The target is a tail assembly chaperone: MASFNVNAARAQRLEALGRGWSFELDGDTFELPTELSRTTAKALRRLDDDDVDGLLKLLLGAEQFARFEKHDVTMQDIGAILNAYGKETGLGLGEG

The starting antibody Fv, numbered sequentially along each chain: VH: QVQLVQSGAEVKKPGASVKVSCKASGYTGFLYRINWVRQAPGQGLEWMGDIFFFVGITQYDKKFQGRVTMTRDTSISTAYMELSRLRSDDTAVYYCAREGFLLGLIDNIFVWGQGTTVTVSS VL: DIQMTQSPSFLSASVGDRVTITCRASQGIIKSLAWYQQKPEKAPKRLIRAASNLDSGVPSRFSGSGSGTEFTLTISSLQPEDFATYYCQQYLGFTITFGQGTKLEIK

The predicted pose of the binder on its target:
Amino acid sequence: MASFNVNAARAQRLEALGRGWSFELDGDTFELPTELSRTTAKALRRLDDDDVDGLLKLLLGAEQFARFEKHDVTMQDIGAILNAYGKETGLGLGEG
Amino acid sequence: QVQLVQSGAEVKKPGASVKVSCKASGYTGFLYRINWVRQAPGQGLEWMGDIFFFVGITQYDKKFQGRVTMTRDTSISTAYMELSRLRSDDTAVYYCAREGFLLGLIDNIFVWGQGTTVTVSS
Amino acid sequence: DIQMTQSPSFLSASVGDRVTITCRASQGIIKSLAWYQQKPEKAPKRLIRAASNLDSGVPSRFSGSGSGTEFTLTISSLQPEDFATYYCQQYLGFTITFGQGTKLEIK
Repeated sequence: MASFNVNAARAQRLEALGRGWSFELDGDTFELPTELSRTTAKALRRLDDDDVDGLLKLLLGAEQFARFEKHDVTMQDIGAILNAYGKETGLGLGEG
Repeated sequence: QVQLVQSGAEVKKPGASVKVSCKASGYTGFLYRINWVRQAPGQGLEWMGDIFFFVGITQYDKKFQGRVTMTRDTSISTAYMELSRLRSDDTAVYYCAREGFLLGLIDNIFVWGQGTTVTVSS
Repeated sequence: DIQMTQSPSFLSASVGDRVTITCRASQGIIKSLAWYQQKPEKAPKRLIRAASNLDSGVPSRFSGSGSGTEFTLTISSLQPEDFATYYCQQYLGFTITFGQGTKLEIK
């Protein structure tokens, strides 16, 4: 008699998607999540639709966001990053 | 709350171009994609491409690459799809559909326009 | 390109029946699959995203399952208003592909 194993299902999902989605900017490397914790998902649901900085803070986390802000990043760069991230991970952000 | 209103029906001759508009009414922000999907009479849904409204980045299906151009005007919350060198098998209903990047306040992230009939005949 | 194949193309069933529609992807798409319902002369309506997550306002008789390459939409007790054409849609990566559709007729 087998029960559903959450850890096994998690491992299979992470194997298919990887543990994170990475991008490079000016020789620096950043990682965005390929799955969202319930806490992060709830926080994302509270953001205003146009709060790009808030979105980046939640996805990068405080440490990475602080590093990210040191670069001279345009809105076009941010748009390209977010577009690729959404497309390549298939995340339905904000829906648990 | 959010509605997508498309421009009216068009009748075109082969070789012409058509430009369909898709205007978002209500407050929508800008972190979303507009997808364009068409449906020929009696046929299934066919994705043509999308545009990321925030910065105007586009992605087209290979079938339409070179004939389709998707643009947007942020000042009037409107997306456009232009299809050139029309032929009779481009006769279809053309839909726009909004795909939210973030879950907004309500689960209306994916909203469809009413459709625009484009008829291509001599 | 990822091809999506639905079966059956046509399905006839009675009110109260349990019906299933399947969708196969030509390569793995994880759970990046949506199901749409379209009634005659209307825009499509999304029912399910991420293979199994019901959209708000969708009746609980609709359910989805699967991952990888094989996916199923189930209607547990068919109602008269469920007469429609159903499409699966993959959205992994930069392009989107629809299945060819399943027309559900209710007798």

All the structures and binding effects here come from computation, and none has been measured.

## Light-chain I30

Honestly, the light-chain I30→F mutant looks like a wash in the prediction. In CDR-L1, isoleucine rests on target A16 and L17, whereas phenylalanine reaches target L14 and L91, plausibly an even trade of hydrophobic patches. Heavy-chain F30 and L31 also gain backbone hydrogen bonds to target D49, to no net benefit. The starting design remains the incumbent.

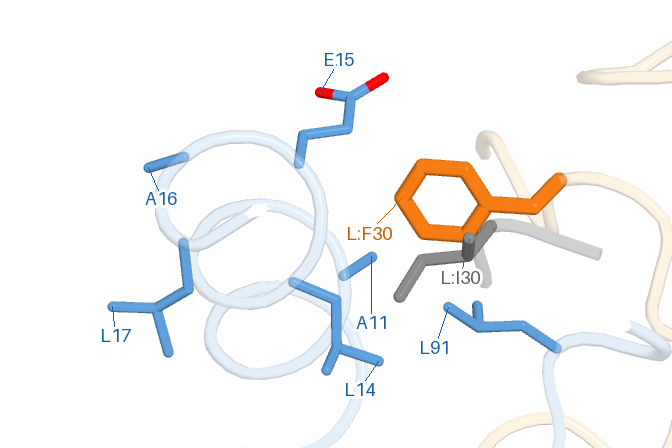
Light-chain I30→F, with the old side chain gray, the new one orange, and target residues including L14, A16, L17 and L91 blue. These views use one predicted model apiece and draw its polar contacts as dashes; the discussion ignores those that don't recur across predictions.

## Heavy-chain F54 and light-chain G93

According to the prediction, heavy-chain F54→V with light-chain G93→E makes the binder far worse at holding the target. F54, in CDR-H2, covers target V52, M75, I78 and G79, while G93, in CDR-L3, shares a backbone hydrogen bond with target K87. The mutant cannot be placed reliably. Valine may be too small for that hydrophobic patch, but either change could be responsible.

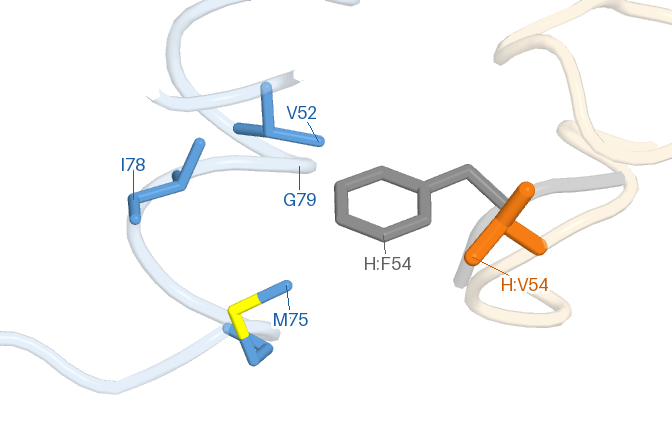
Heavy-chain F54→V, overlaid on the incumbent's pose, with target V52, M75, I78 and G79.

## Heavy-chain R33

If heavy-chain R33→K is applied, binding is expected to go down. This CDR-H1 arginine hydrogen-bonds to both the side chain and backbone of target N83, and lies against target K87 despite their like charges. The mutant's pose is uncertain, but lysine keeps the charge, so the loss probably reflects the guanidinium group's reach and multiple hydrogen-bond donors.

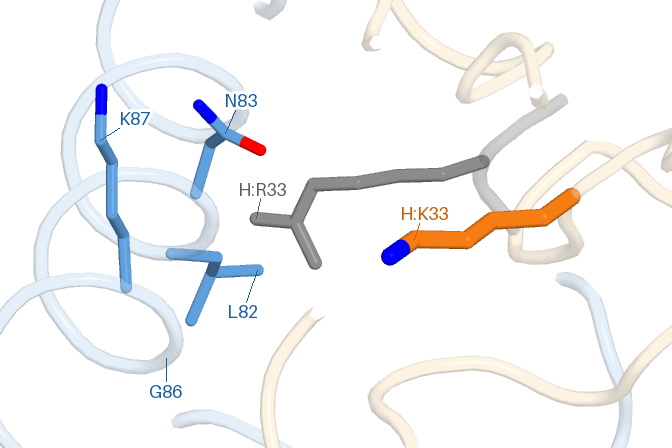
Heavy-chain R33→K beside target L82, N83, G86 and K87.

## Heavy-chain I109

Heavy-chain I109→V against the incumbent is a tie in predicted binding. Neither side chain at this CDR-H3 position makes lasting contact with the target. Heavy-chain R33 loses its bond to the backbone of target N83, which suggests that this particular bond is dispensable. We keep isoleucine.

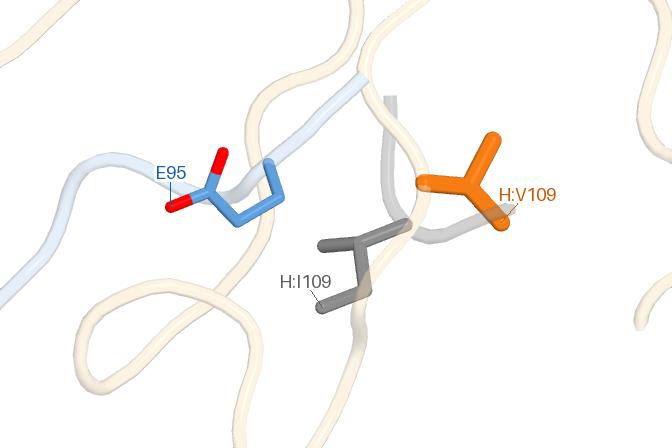
Heavy-chain I109→V with target E95.

## Heavy-chain D50 and F54

For heavy-chain D50→W with F54→Y, the computed call is far worse. These CDR-H2 changes remove a salt bridge to target K87 and add a hydroxyl to the ring that sits on target V52, M75, I78 and G79. Both could be costly, and without a dependable model of the complex we cannot divide the blame.

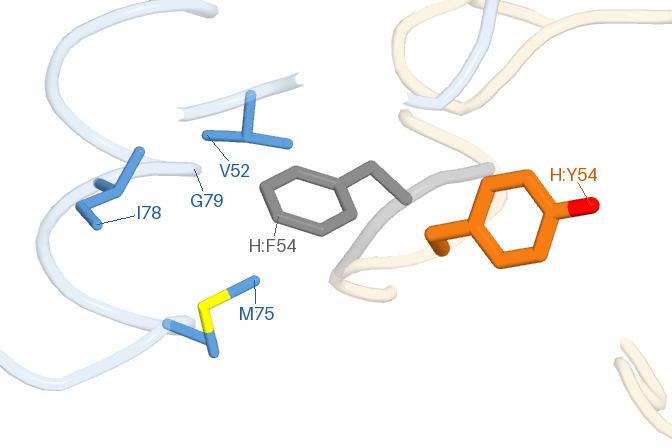
Heavy-chain F54→Y, overlaid on the incumbent's pose, with target V52, M75, I78 and G79.

## Heavy-chain D107

Heavy-chain D107→R improves predicted binding and gives us a new incumbent. The CDR-H3 aspartate only grazes target R45, and the arginine has no consistent partner, so the benefit looks indirect. The binder shifts, with heavy-chain F30 and L31 making backbone hydrogen bonds to target D49, while heavy-chain R33 leaves target K87 and the backbone of target N83. The same D49 bonds come with light-chain I30→F without a gain, so relief of the repulsion near K87 may contribute.

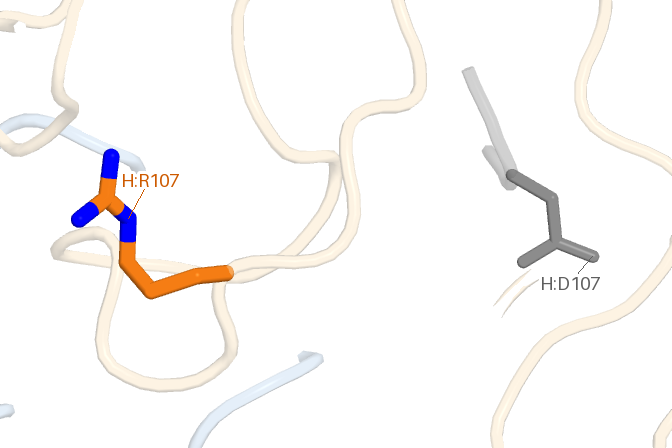
Heavy-chain D107→R, with the old binder overlaid on the new pose and no target residue near enough to draw.

## Heavy-chain F52 and I57

The heavy-chain F52→W and I57→A mutant frankly looks like a large step backward in predicted binding. In the incumbent, these CDR-H2 residues lie on target G79 and N83 respectively. Glycine lets a ring approach the helix closely, so tryptophan may be too bulky there, while alanine may fall short of N83. This is inference, since no trustworthy pose emerges.

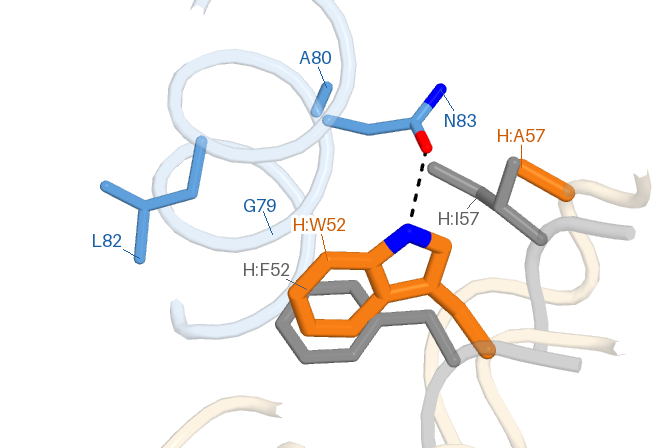
Heavy-chain F52→W and I57→A with target G79, A80, L82 and N83.

## Heavy-chain F52 and I106

The prediction has heavy-chain F52→M with I106→V making the binder worse at holding the target. Methionine keeps the contact with target G79 and adds N83, while position 106 in CDR-H3 moves from target E95 to L93. Heavy-chain Y27 gains a hydrogen bond to target D50, but heavy-chain F30 and L31 lose their backbone bonds to target D49. That loss may outweigh the gains, though neither change is tested alone.

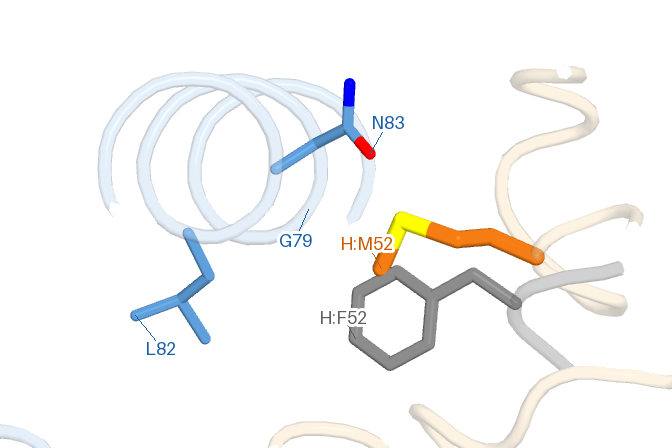
Heavy-chain F52→M with target G79, L82 and N83.

## Light-chain N53 and Y91

If we apply light-chain N53→I and Y91→V, predicted binding drops sharply. N53 in CDR-L2 only brushes target G96, Y91 in CDR-L3 has no regular target partner, and the mutant's placement is unresolved. The contacts do not explain the result, although the tyrosine may support neighbouring loops.

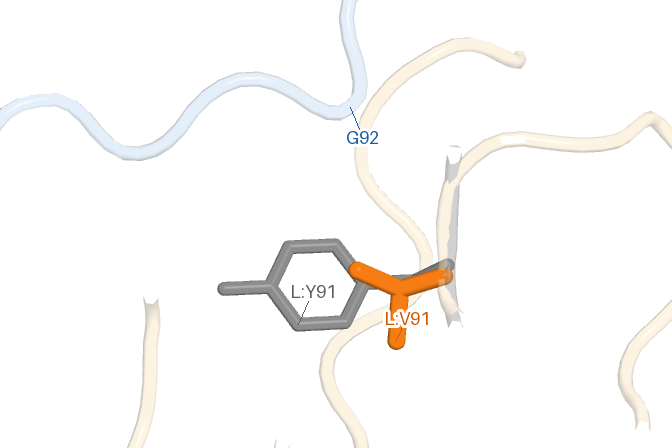
Light-chain Y91→V, overlaid on the incumbent's pose, with target G92.

## Heavy-chain L103

Between heavy-chain L103→P and the incumbent, the predicted advantage goes to the mutant, and the change is carried forward. Leucine touches target L55, whereas proline makes no persistent contact, so direct packing cannot account for the gain. Proline restricts the backbone and may hold CDR-H3 in a shape suited to binding.

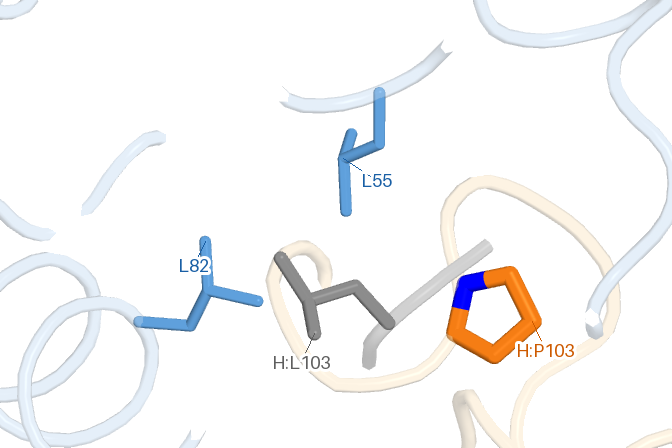
Heavy-chain L103→P with target L55 and L82.

## Heavy-chain F101 and light-chain R49

On heavy-chain F101→D with light-chain R49→K, the predicted verdict is far worse. F101 in CDR-H3 leans on target R45, whereas the aspartate ends up near the similarly charged target E95. Framework R49 forms a salt bridge with that glutamate, which lysine fails to keep. The binder also moves, taking heavy-chain F30 from target D49, D50 and V52 over to M75. Both changes plausibly spoil the electrostatics around E95.

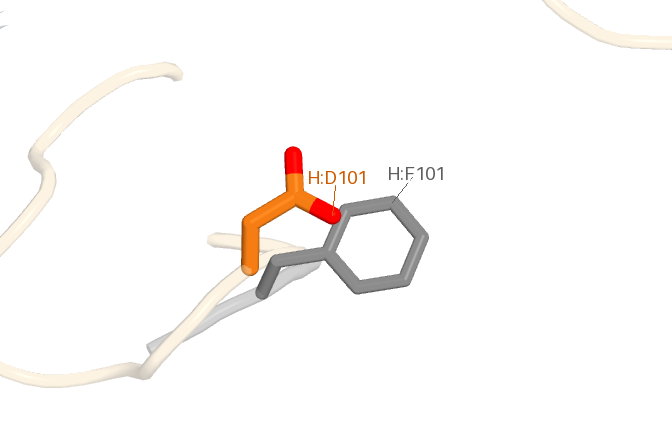
Heavy-chain F101→D, with the old binder overlaid on the new pose and no target residue within drawing range.

## Heavy-chain F54

Heavy-chain F54→Y greatly weakens predicted binding. Phenylalanine fits against target V52, M75, I78 and G79, but tyrosine merely skims target Q76, and heavy-chain F30 again slips from target D49, D50 and V52 to M75. Here the added hydroxyl is isolated as the cause, probably because the patch offers it neither room nor a polar partner. It could also be enough to explain the earlier result with heavy-chain D50→W.

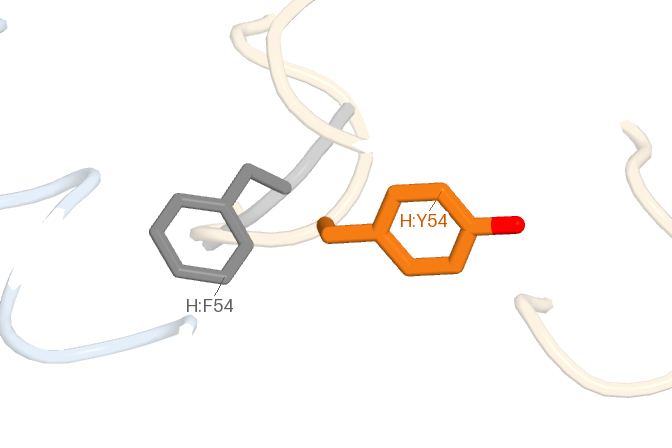
Heavy-chain F54→Y, with the old binder overlaid on the new pose and no target residue close enough to show.

## Heavy-chain L102 and N108

Honestly, the heavy-chain L102→W and N108→D mutant looks like a step backward in the model. In CDR-H3, position 102 trades target L44 for L55. Position 108, previously unengaged, gains a salt bridge to target R45 but sits near the negative target E95. Light-chain R49 also comes up against target R45, and heavy-chain F54 loses target V52. The repulsions and lost packing may cost more than the salt bridge returns.

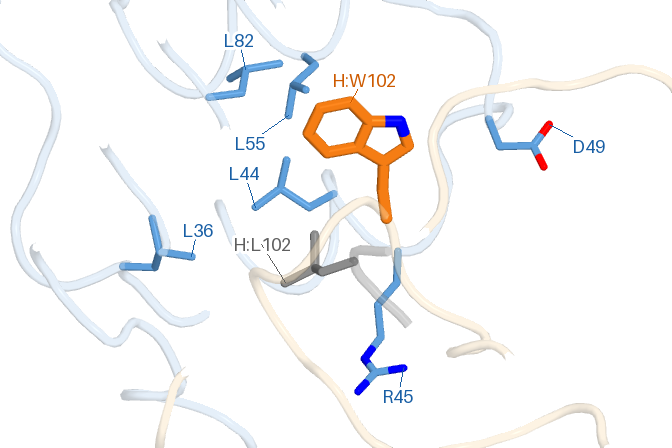
Heavy-chain L102→W among target residues including L44, R45, L55 and L82.

## Light-chain R49

According to the prediction, light-chain R49→Y leaves the binder about as good at holding the target, so arginine stays. The salt bridge to target E95 gives way to glancing contacts with G94 and E95, and the pose adjusts, moving heavy-chain F101 from target R45 to L82. The bridge therefore seems expendable. That casts suspicion on heavy-chain F101→D in the earlier pair, although lysine need not behave like tyrosine.

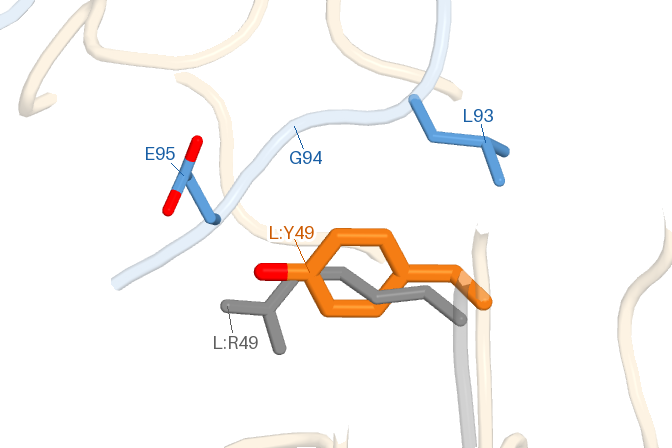
Light-chain R49→Y, with the old binder overlaid on the new pose, beside target L93, G94 and E95.

## Heavy-chain G29

If heavy-chain G29→S is applied, binding is predicted to fall steeply. This CDR-H1 glycine hydrogen-bonds through its backbone to target D49. Serine still touches D49 and bonds to its backbone, but the binder shifts, and heavy-chain F30 once more abandons target D49, D50 and V52 for M75. The loop probably needs glycine's small size or backbone freedom to seat F30.

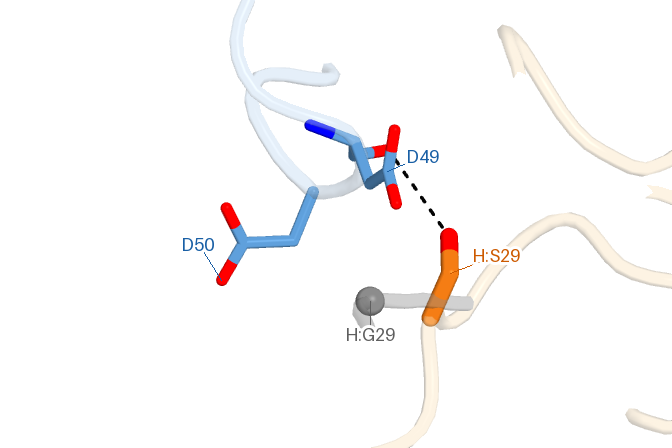
Heavy-chain G29→S with target D49 and D50.

## Light-chain G93 and I96

Light-chain G93→R with I96→W has the predicted advantage over the incumbent, and both changes are kept. Neither CDR-L3 position consistently touches the target beforehand. Arginine now lies along target K87 and hydrogen-bonds to the backbone of E88, while tryptophan has no stable target contact. As the pose shifts, heavy-chain Q59 bonds to target K87, heavy-chain I106 makes a backbone bond with target L44, and heavy-chain F101 moves from target R45 to L82. Tryptophan could be shaping the loops from within, so the credit belongs to the pair.

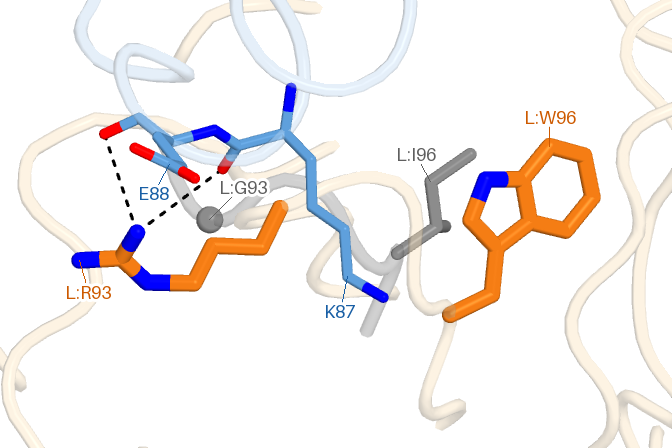
Light-chain G93→R and I96→W with target K87 and E88.

## The final design and what the target wants

The best design carries heavy-chain D107→R and L103→P with light-chain G93→R and I96→W. It is predicted to bind far better than the start, through a confidently modelled interface.

Its sequence is: VH: QVQLVQSGAEVKKPGASVKVSCKASGYTGFLYRINWVRQAPGQGLEWMGDIFFFVGITQYDKKFQGRVTMTRDTSISTAYMELSRLRSDDTAVYYCAREGFLPGLIRNIFVWGQGTTVTVSS VL: DIQMTQSPSFLSASVGDRVTITCRASQGIIKSLAWYQQKPEKAPKRLIRAASNLDSGVPSRFSGSGSGTEFTLTISSLQPEDFATYYCQQYLRFTWTFGQGTKLEIK

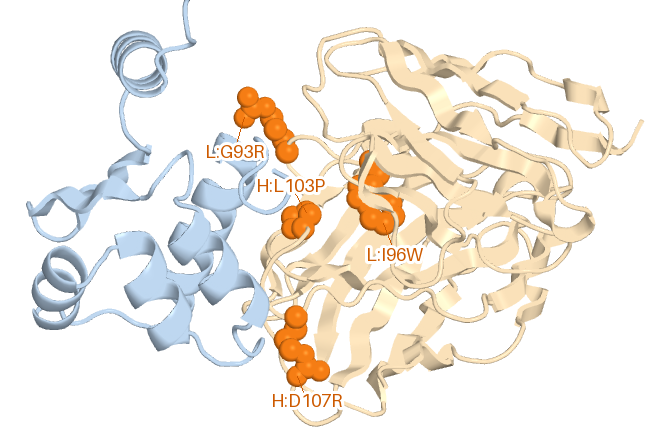
The final complex, with the target pale blue, the binder pale orange and the side chains that differ from the start as orange spheres.

The predictions favor a hydrophobic CDR-H2 face on the target helix around G79, supplied by heavy-chain F52, F54, V55 and I57. The clearest preference is for phenylalanine at 54, where even an added hydroxyl is very costly. Further along the helix, heavy-chain R33 suits target N83 better than lysine does, while heavy-chain Q59 and light-chain R93 and F94 gather around target K87. Light-chain R93 is supported only in combination with W96.

At the target's acidic loop, they favor glycine at heavy-chain 29, with the backbones of the neighbouring F30 and L31 bonded to target D49. Three of the large losses share a displacement of F30 from this site. Positive charge also fits here: in the final model, heavy-chain R98 and R107 form salt bridges with target D49 and D48 respectively.

In heavy-chain CDR-H3, they favor proline at 103 and keep the hydrophobic F101, L105 and I106 against target L82, L44 and L55 respectively. On evidence from paired changes only, they discourage acidic side chains near target E95, replacing heavy-chain F52, and shrinking heavy-chain I57 or light-chain Y91. Above all, they argue against changes that unseat heavy-chain F30 or F54.